# Interface edits in an antibody Fv modelled against a MaoC-like protein

The starting design is an antibody Fv that sits against a largely helical surface of a MaoC-like domain-containing protein from Pseudomonadota. All structures and binding effects described here are computed, and none is measured experimentally.

Target sequence: MQKTVKQTQALFDNYGVLNGDNDILHYDDAYAKQRGFRGTLGHGLMYTAYVCDLGAKKFGRDWHYKGRLTVKYVRGVCPGDDLVTTITSDNQVHCKSQFDTTLVGTVGLA

Starting design: VH: QVQLVQSGAEVKKPGSSVKVSCKASGGSFSNFPIHWVRQAPGQGLEWIGRIFPRDGYINYNQKFKGRATITADKSTSTAYMELSSLRSEDTAVYYCARPSVRNRLALVYWGQGTLVTVSS VL: QIQLTQSPSSLSASVGDRVTITCSASSSSHRLYWYQQKPGKAPKAWIYYISNLMSGVPSRFSGSGSGTDYTLTISSLQPEDFATYYCQQYDSSPYTFGGGTKVEIK

The predicted pose of the binder on its target:
Amino acid sequence: MQKTVKQTQALFDNYGVLNGDNDILHYDDAYAKQRGFRGTLGHGLMYTAYVCDLGAKKFGRDWHYKGRLTVKYVRGVCPGDDLVTTITSDNQVHCKSQFDTTLVGTVGLA
Amino acid sequence: QVQLVQSGAEVKKPGSSVKVSCKASGGSFSNFPIHWVRQAPGQGLEWIGRIFPRDGYINYNQKFKGRATITADKSTSTAYMELSSLRSEDTAVYYCARPSVRNRLALVYWGQGTLVTVSS
Amino acid sequence: QIQLTQSPSSLSASVGDRVTITCSASSSSHRLYWYQQKPGKAPKAWIYYISNLMSGVPSRFSGSGSGTDYTLTISSLQPEDFATYYCQQYDSSPYTFGGGTKVEIK
Repeated sequence: MQKTVKQTQALFDNYGVLNGDNDILHYDDAYAKQRGFRGTLGHGLMYTAYVCDLGAKKFGRDWHYKGRLTVKYVRGVCPGDDLVTTITSDNQVHCKSQFDTTLVGTVGLA
Repeated sequence: QVQLVQSGAEVKKPGSSVKVSCKASGGSFSNFPIHWVRQAPGQGLEWIGRIFPRDGYINYNQKFKGRATITADKSTSTAYMELSSLRSEDTAVYYCARPSVRNRLALVYWGQGTLVTVSS
Repeated sequence: QIQLTQSPSSLSASVGDRVTITCSASSSSHRLYWYQQKPGKAPKAWIYYISNLMSGVPSRFSGSGSGTDYTLTISSLQPEDFATYYCQQYDSSPYTFGGGTKVEIK
């Protein structure tokens, strides 16, 4: 089970307006590149939301009552990346870009 | 409170240079870019460039590259903009400005402005 | 370089009027900001990311835009709204401003 989301600066900017995550690494390309990144960084909770969306699709109504997830953010995501979120048949989860695995973890029901 | 306090007005002759200072207080100096913007009398705003004081990384408007020099001194929390080979059309109010913690791109804090008059 | 063209350059309006100011960009802008400036004062950040009001900005102000065309609207002009309004893009360096729109009382 899989979902692909094209990452854009607008997505990062808009998420920051909603959630108040104002870390400059999400917004200033020159600053992020000076820090050794390929560009601005996506917000980690955005990736978790992609996992939650697939969890709801996989487990249906039980996800609301019994859903559990554990995730680790391992690499950043930049504008222009295609982020593929996958839940495997054995309930492993990962996010992968063209460059890196960016999130790993598990999903399930209690 | 973040405050940006600029150096006083200057009168210069054509061909000379001017260096405007911008002293920051009331917040982190190193973690925010300092922008320079000018406004000629009766005219609009013109972006000159910006500096990241922590590492000295600078972006210039190409129009001013070669004439403008932007620097920062972290020990005094002061940014500088120097403009060389002055002409009469460089007569303007020069502002420093920076974003806030809550809005990392919008220029929220502005200095009071420094009038530079270039006359022969 | 992204060019911003504001229109009109100036306008006269009465208190209570609906005022619309336009900013046209040479390419699509997501980071389109508005500033208000009163004579003898530094600009104030007014609207960010096209449509979001800065804290303290009255609700009679709104921003909108699609493609390359953006507007600042004042639904019912008040005496304190007489100022010059500038758009700015923060999508690519140099971070250019529009030419400004001066709003005057009729």

Binder residues are marked HC (heavy chain) or LC (light chain) and numbered sequentially along each chain.

HC R50 forms a salt bridge with target D28, HC F52 and Y57 cover target A30, Y31 and Q34, and HC R104 and L105 meet target Y27. LC H30, R31 and Y49 gather around target D13. Each step modifies the parent sequence, meaning the best design so far.

## The heavy chain around target Y27 and Y31

In step 1, HC P33F and HC R104P greatly improve predicted binding. HC P33 has no stable contact, whereas phenylalanine reaches target I24 and Y31, plausibly burying nonpolar surface. HC P104 stays against target N22 and Y27 but loses the arginine's hydrogen bond to the N22 backbone, while the HC V101 backbone gains one to that residue. Both edits enter the parent sequence, their separate contributions unresolved.

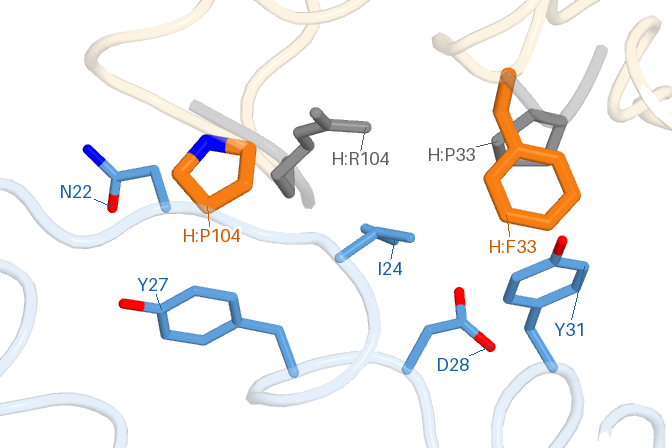
HC R104P and P33F are shown with target N22, I24, Y27 and Y31, with old side chains gray, new ones orange and target residues blue. Dashes in these pictures mark polar contacts in a single prediction; only those that persist from model to model count as bonds in the text.

Step 2 combines HC Y57F with the reversion HC P104R and is predicted to disfavor complex formation. Either ring at HC 57 contacts target A30, Y31 and Q34. The arginine recovers its hydrogen bond and reaches target I24, which HC F52 releases. These contacts do not readily explain the decline, though proline may usefully stiffen the loop. The parent sequence stands.

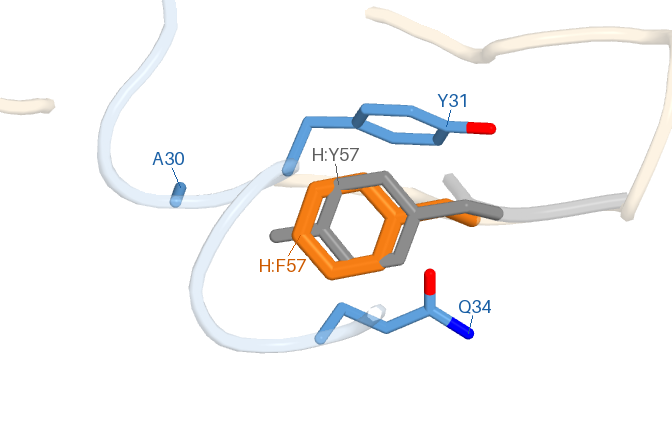
HC Y57F is shown beside target A30, Y31 and Q34.

## The light chain near target D13 and D28

With LC S93G and LC P94Y in step 3, modelled engagement with the target intensifies. Neither original residue has a stable contact, nor does the new tyrosine, and the glycine only grazes target D29 and A30. The benefit may be indirect, through a change in loop shape: LC Y90 now hydrogen-bonds to target D28, and both it and HC L105 rest against that residue. Both edits are carried forward.

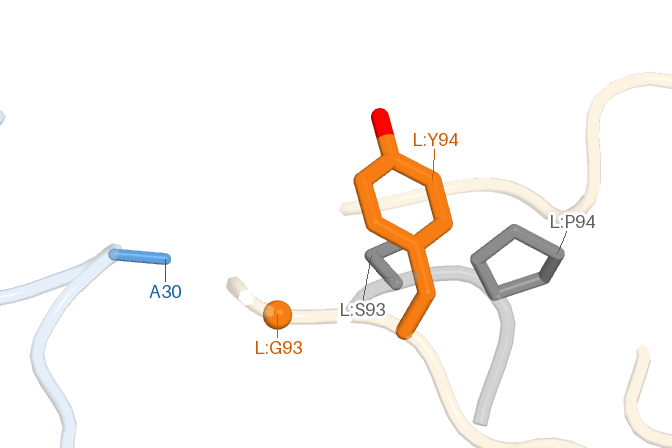
LC S93G and P94Y are shown near target A30, with the old binder superimposed on the new pose.

Under HC P104D and LC R31L in step 4, predicted affinity goes down sharply. LC R31 lies against target Q9, pairs with target D13 and hydrogen-bonds to the target Y27 backbone. Leucine can make neither polar interaction and merely brushes D13. HC D104 still meets target Y27, although HC L105 no longer does. Either edit could contribute, and neither is kept.

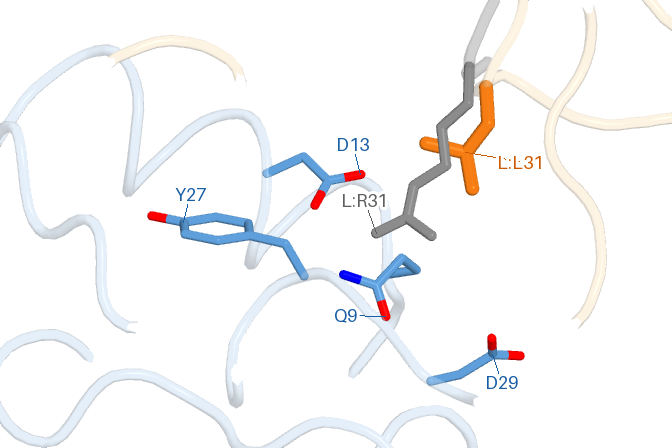
LC R31L is shown with target Q9, D13, Y27 and D29.

In step 5, HC R54N with LC R31G is harmful to computed binding. Asparagine removes a positive charge near target R35, but glycine forfeits every contact of LC R31. HC F52 and D55 also disengage from target I24 and Y31, respectively. New hydrogen bonds from LC Y90 to the target backbone apparently fail to compensate, and the edits are dropped.

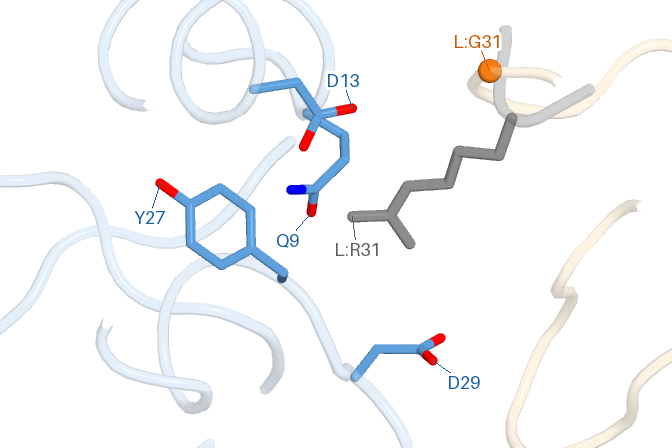
LC R31G is shown with target Q9, D13, Y27 and D29.

## Contacts at target V17 and R35

Predicted binding improves after HC P99G and HC N103L in step 6. Neither original residue contacts the target consistently, and of the replacements only leucine reaches it, lightly, at V17. Elsewhere, HC V101 gains target G20, HC F33 gains target D28, and HC D55 forms a salt bridge with target R35, which is no longer close to HC R54. An adjustment of CDR-H3 may let the heavy chain settle better. Both edits join the parent sequence.

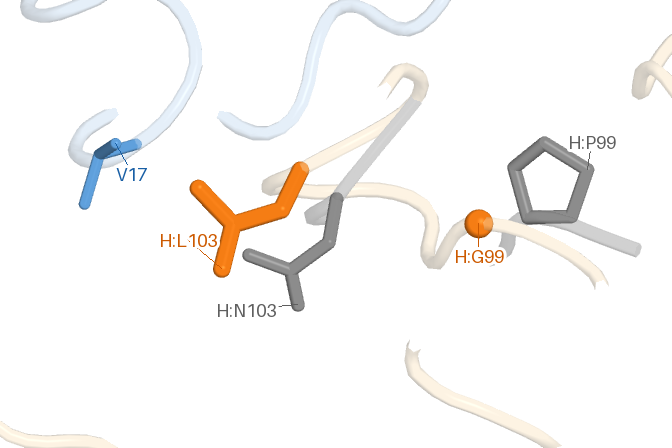
HC N103L and P99G are shown with target V17.

Step 7, HC D55E with LC Y48F, leaves modelled complex formation essentially unaffected. Glutamate keeps the hydrogen bond and packing with target Y31 but loses the bridge to target R35. At framework position LC 48, either ring contacts target V17, suggesting that the hydroxyl matters little. The parent sequence is retained.

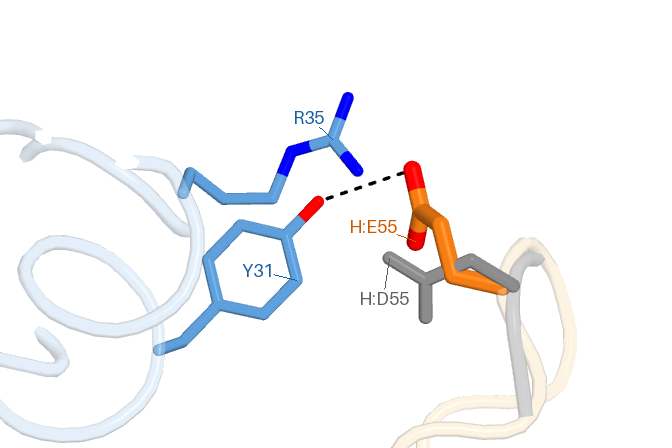
HC D55E is shown beside target Y31 and R35.

## The surface from target D28 to Q34

The step 8 variant carries LC Y90R and LC G93V, and its predicted engagement remains steady. Arginine replaces the tyrosine's hydrogen bonds to target D28 and D29 with a salt bridge to D28, possibly an even trade on this acidic patch. Valine only skims target A30. Neither edit is adopted.

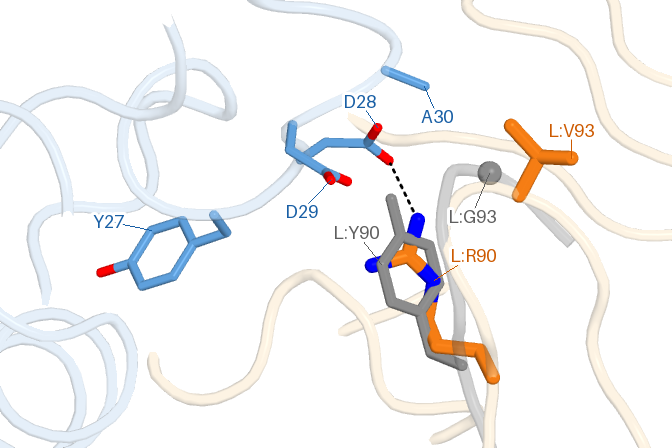
LC Y90R and G93V are shown with target Y27, D28, D29 and A30.

Under HC Y57F and LC G93T in step 9, computed affinity holds about steady. Phenylalanine keeps target Y31 and Q34 and adds A30, consistent with the ring doing most of the work. Threonine remains peripheral, like the glycine, and LC Y90 loses its hydrogen bond to target D29. The parent sequence is unchanged.

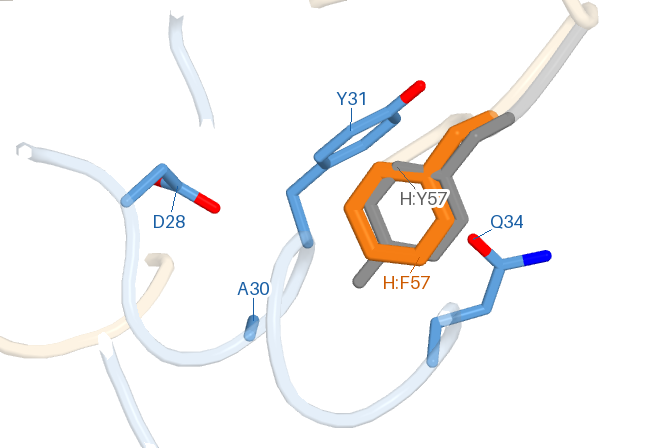
HC Y57F is shown with target D28, A30, Y31 and Q34.

## The helix around target D13 and the interface periphery

In step 10, HC R102S with LC Y49W is detrimental to predicted binding. Serine loses the arginine's hydrogen bonds to the backbone of target V17 and L18, presumably for lack of reach. Tryptophan adds target N14 to the tyrosine's D13 and V17 contacts, but its bulk may disturb its neighbors, since LC H30 loses target D13 and LC Y48 loses target V17. Both edits are discarded.

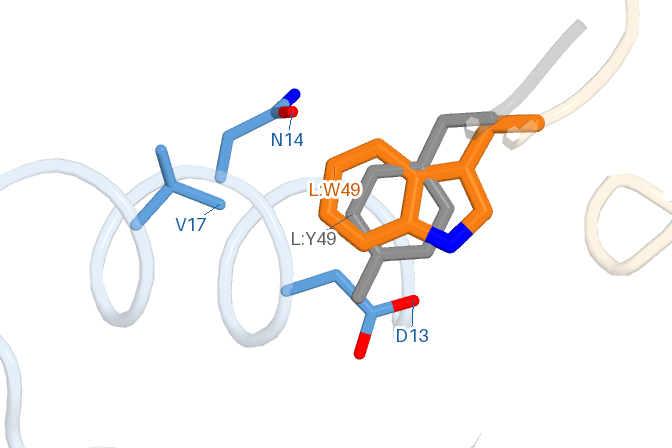
LC Y49W is shown beside target D13, N14 and V17.

Modelled binding is about the same after HC Y57F and LC H30Y in step 11. The tyrosine keeps the histidine's contact with target A10 and exchanges D13 for N14, to which it hydrogen-bonds. HC F57 again adds target A30. Neither edit is kept, but a second neutral result involving HC Y57F points to HC P104R as the likelier liability in step 2.

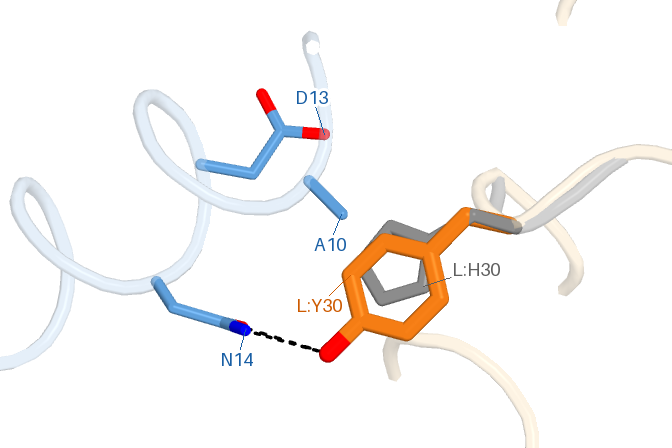
LC H30Y is shown with target A10, D13 and N14.

Step 12, HC L103D with LC R31E, is predicted to disfavor complex formation strongly. Glutamate puts a negative charge beside target D13, probably turning attraction into repulsion. Aspartate loses the leucine's light contact with target V17, and the three heavy-chain interactions gained elsewhere in step 6 also disappear. The parent sequence stands.

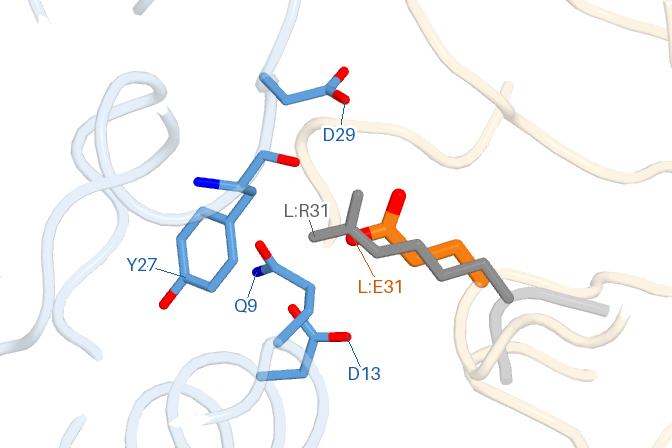
LC R31E is shown with target Q9, D13, Y27 and D29.

With HC I58T and LC S29N in step 13, expected engagement remains level. Neither position has a persistent target contact before or after, which may explain the tolerance, although LC H30 loses contact with target D13. The edits are not carried forward.

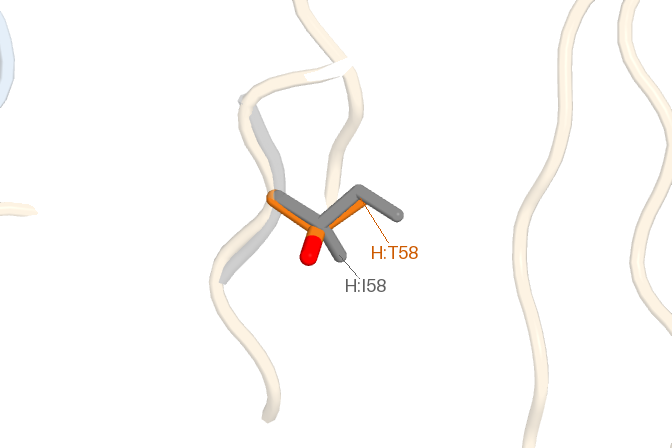
HC I58T is shown with no target residue close enough to draw.

Under LC R31K and LC Y49N in step 14, predicted affinity falls steeply. Lysine preserves the target Q9 contact and D13 salt bridge but lacks the hydrogen bond to the target Y27 backbone. Asparagine gives up the ring's packing against target D13 and V17, and HC R102 and D55 lose their links to target L18 and R35. Keeping the charge does not rescue this pair, though the effect of lysine alone is unknown. Both edits are dropped.

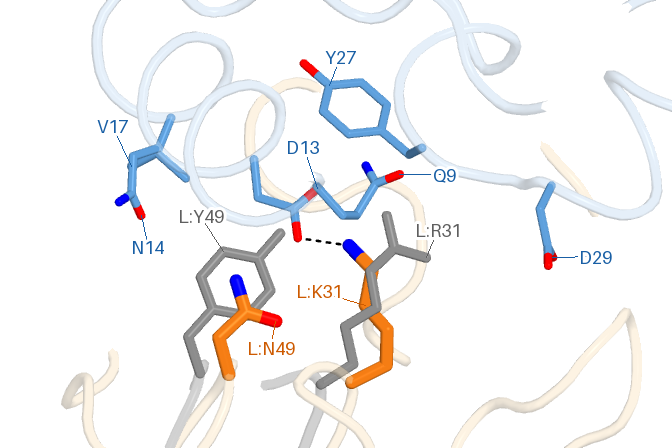
LC R31K and Y49N are shown with target Q9, D13, V17 and Y27.

## The heavy chain at target G20 to I24

In step 15, HC F33R with HC V101W is harmful to modelled binding. Arginine keeps target I24 and forms a salt bridge with target D28, but loses target Y31. Tryptophan retains target N22 without the valine's G20 contact. With HC R50 already paired to target D28, another charge may be worth less than the lost packing. The parent sequence is retained.

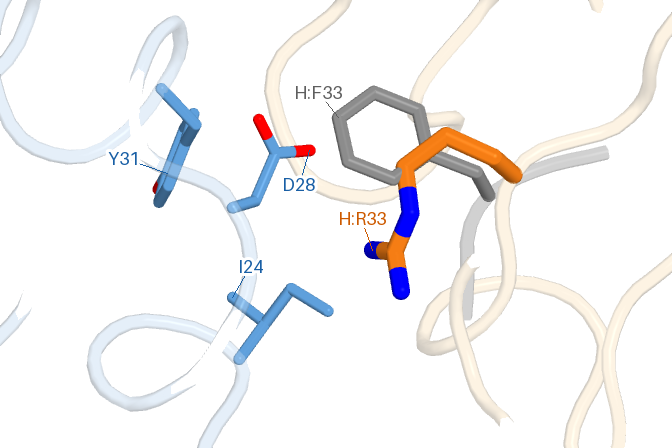
HC F33R is shown with target I24, D28 and Y31.

## The interface as a whole

The best design comes from step 6 and carries HC P33F, P99G, N103L and R104P with LC S93G and P94Y. Its predicted binding is far better than that of the start, and its interface is modelled with confidence.

Final design: VH: QVQLVQSGAEVKKPGSSVKVSCKASGGSFSNFFIHWVRQAPGQGLEWIGRIFPRDGYINYNQKFKGRATITADKSTSTAYMELSSLRSEDTAVYYCARGSVRLPLALVYWGQGTLVTVSS VL: QIQLTQSPSSLSASVGDRVTITCSASSSSHRLYWYQQKPGKAPKAWIYYISNLMSGVPSRFSGSGSGTDYTLTISSLQPEDFATYYCQQYDSGYYTFGGGTKVEIK

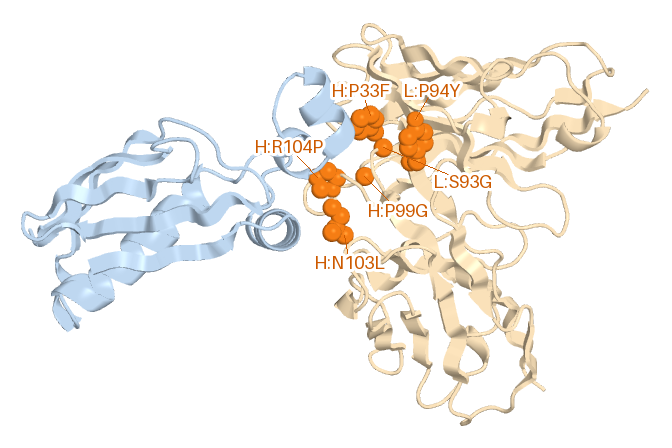
The final complex is shown with the target pale blue, the binder pale orange and side chains that differ from the start as orange spheres.

Because every step pairs two edits, preferences at single positions are inferences. Along the target D13 helix, the predictions favor arginine at LC 31, which bonds to both an acidic side chain and the backbone. They also favor tyrosine at LC 49 and a long hydrogen-bond donor, arginine, at HC 102. Around target I24 and Y31, aromatic rings at HC 33, 52 and 57 supply the packing, while compact HC V101 and P104 suit the surface near target N22. HC R50 and LC Y90 give target D28 charged and polar partners.

Variation appears tolerated at LC 30 and 93 and at the noncontacting LC 29 and HC 58, as does loss of the hydroxyl at HC 57 or LC 48. The predictions argue against variants that replace LC R31, put acidic residues at HC 103 or 104, shorten HC R102 or LC Y49, introduce tryptophan at HC 101 or LC 49, or trade the HC F33 ring for a charge.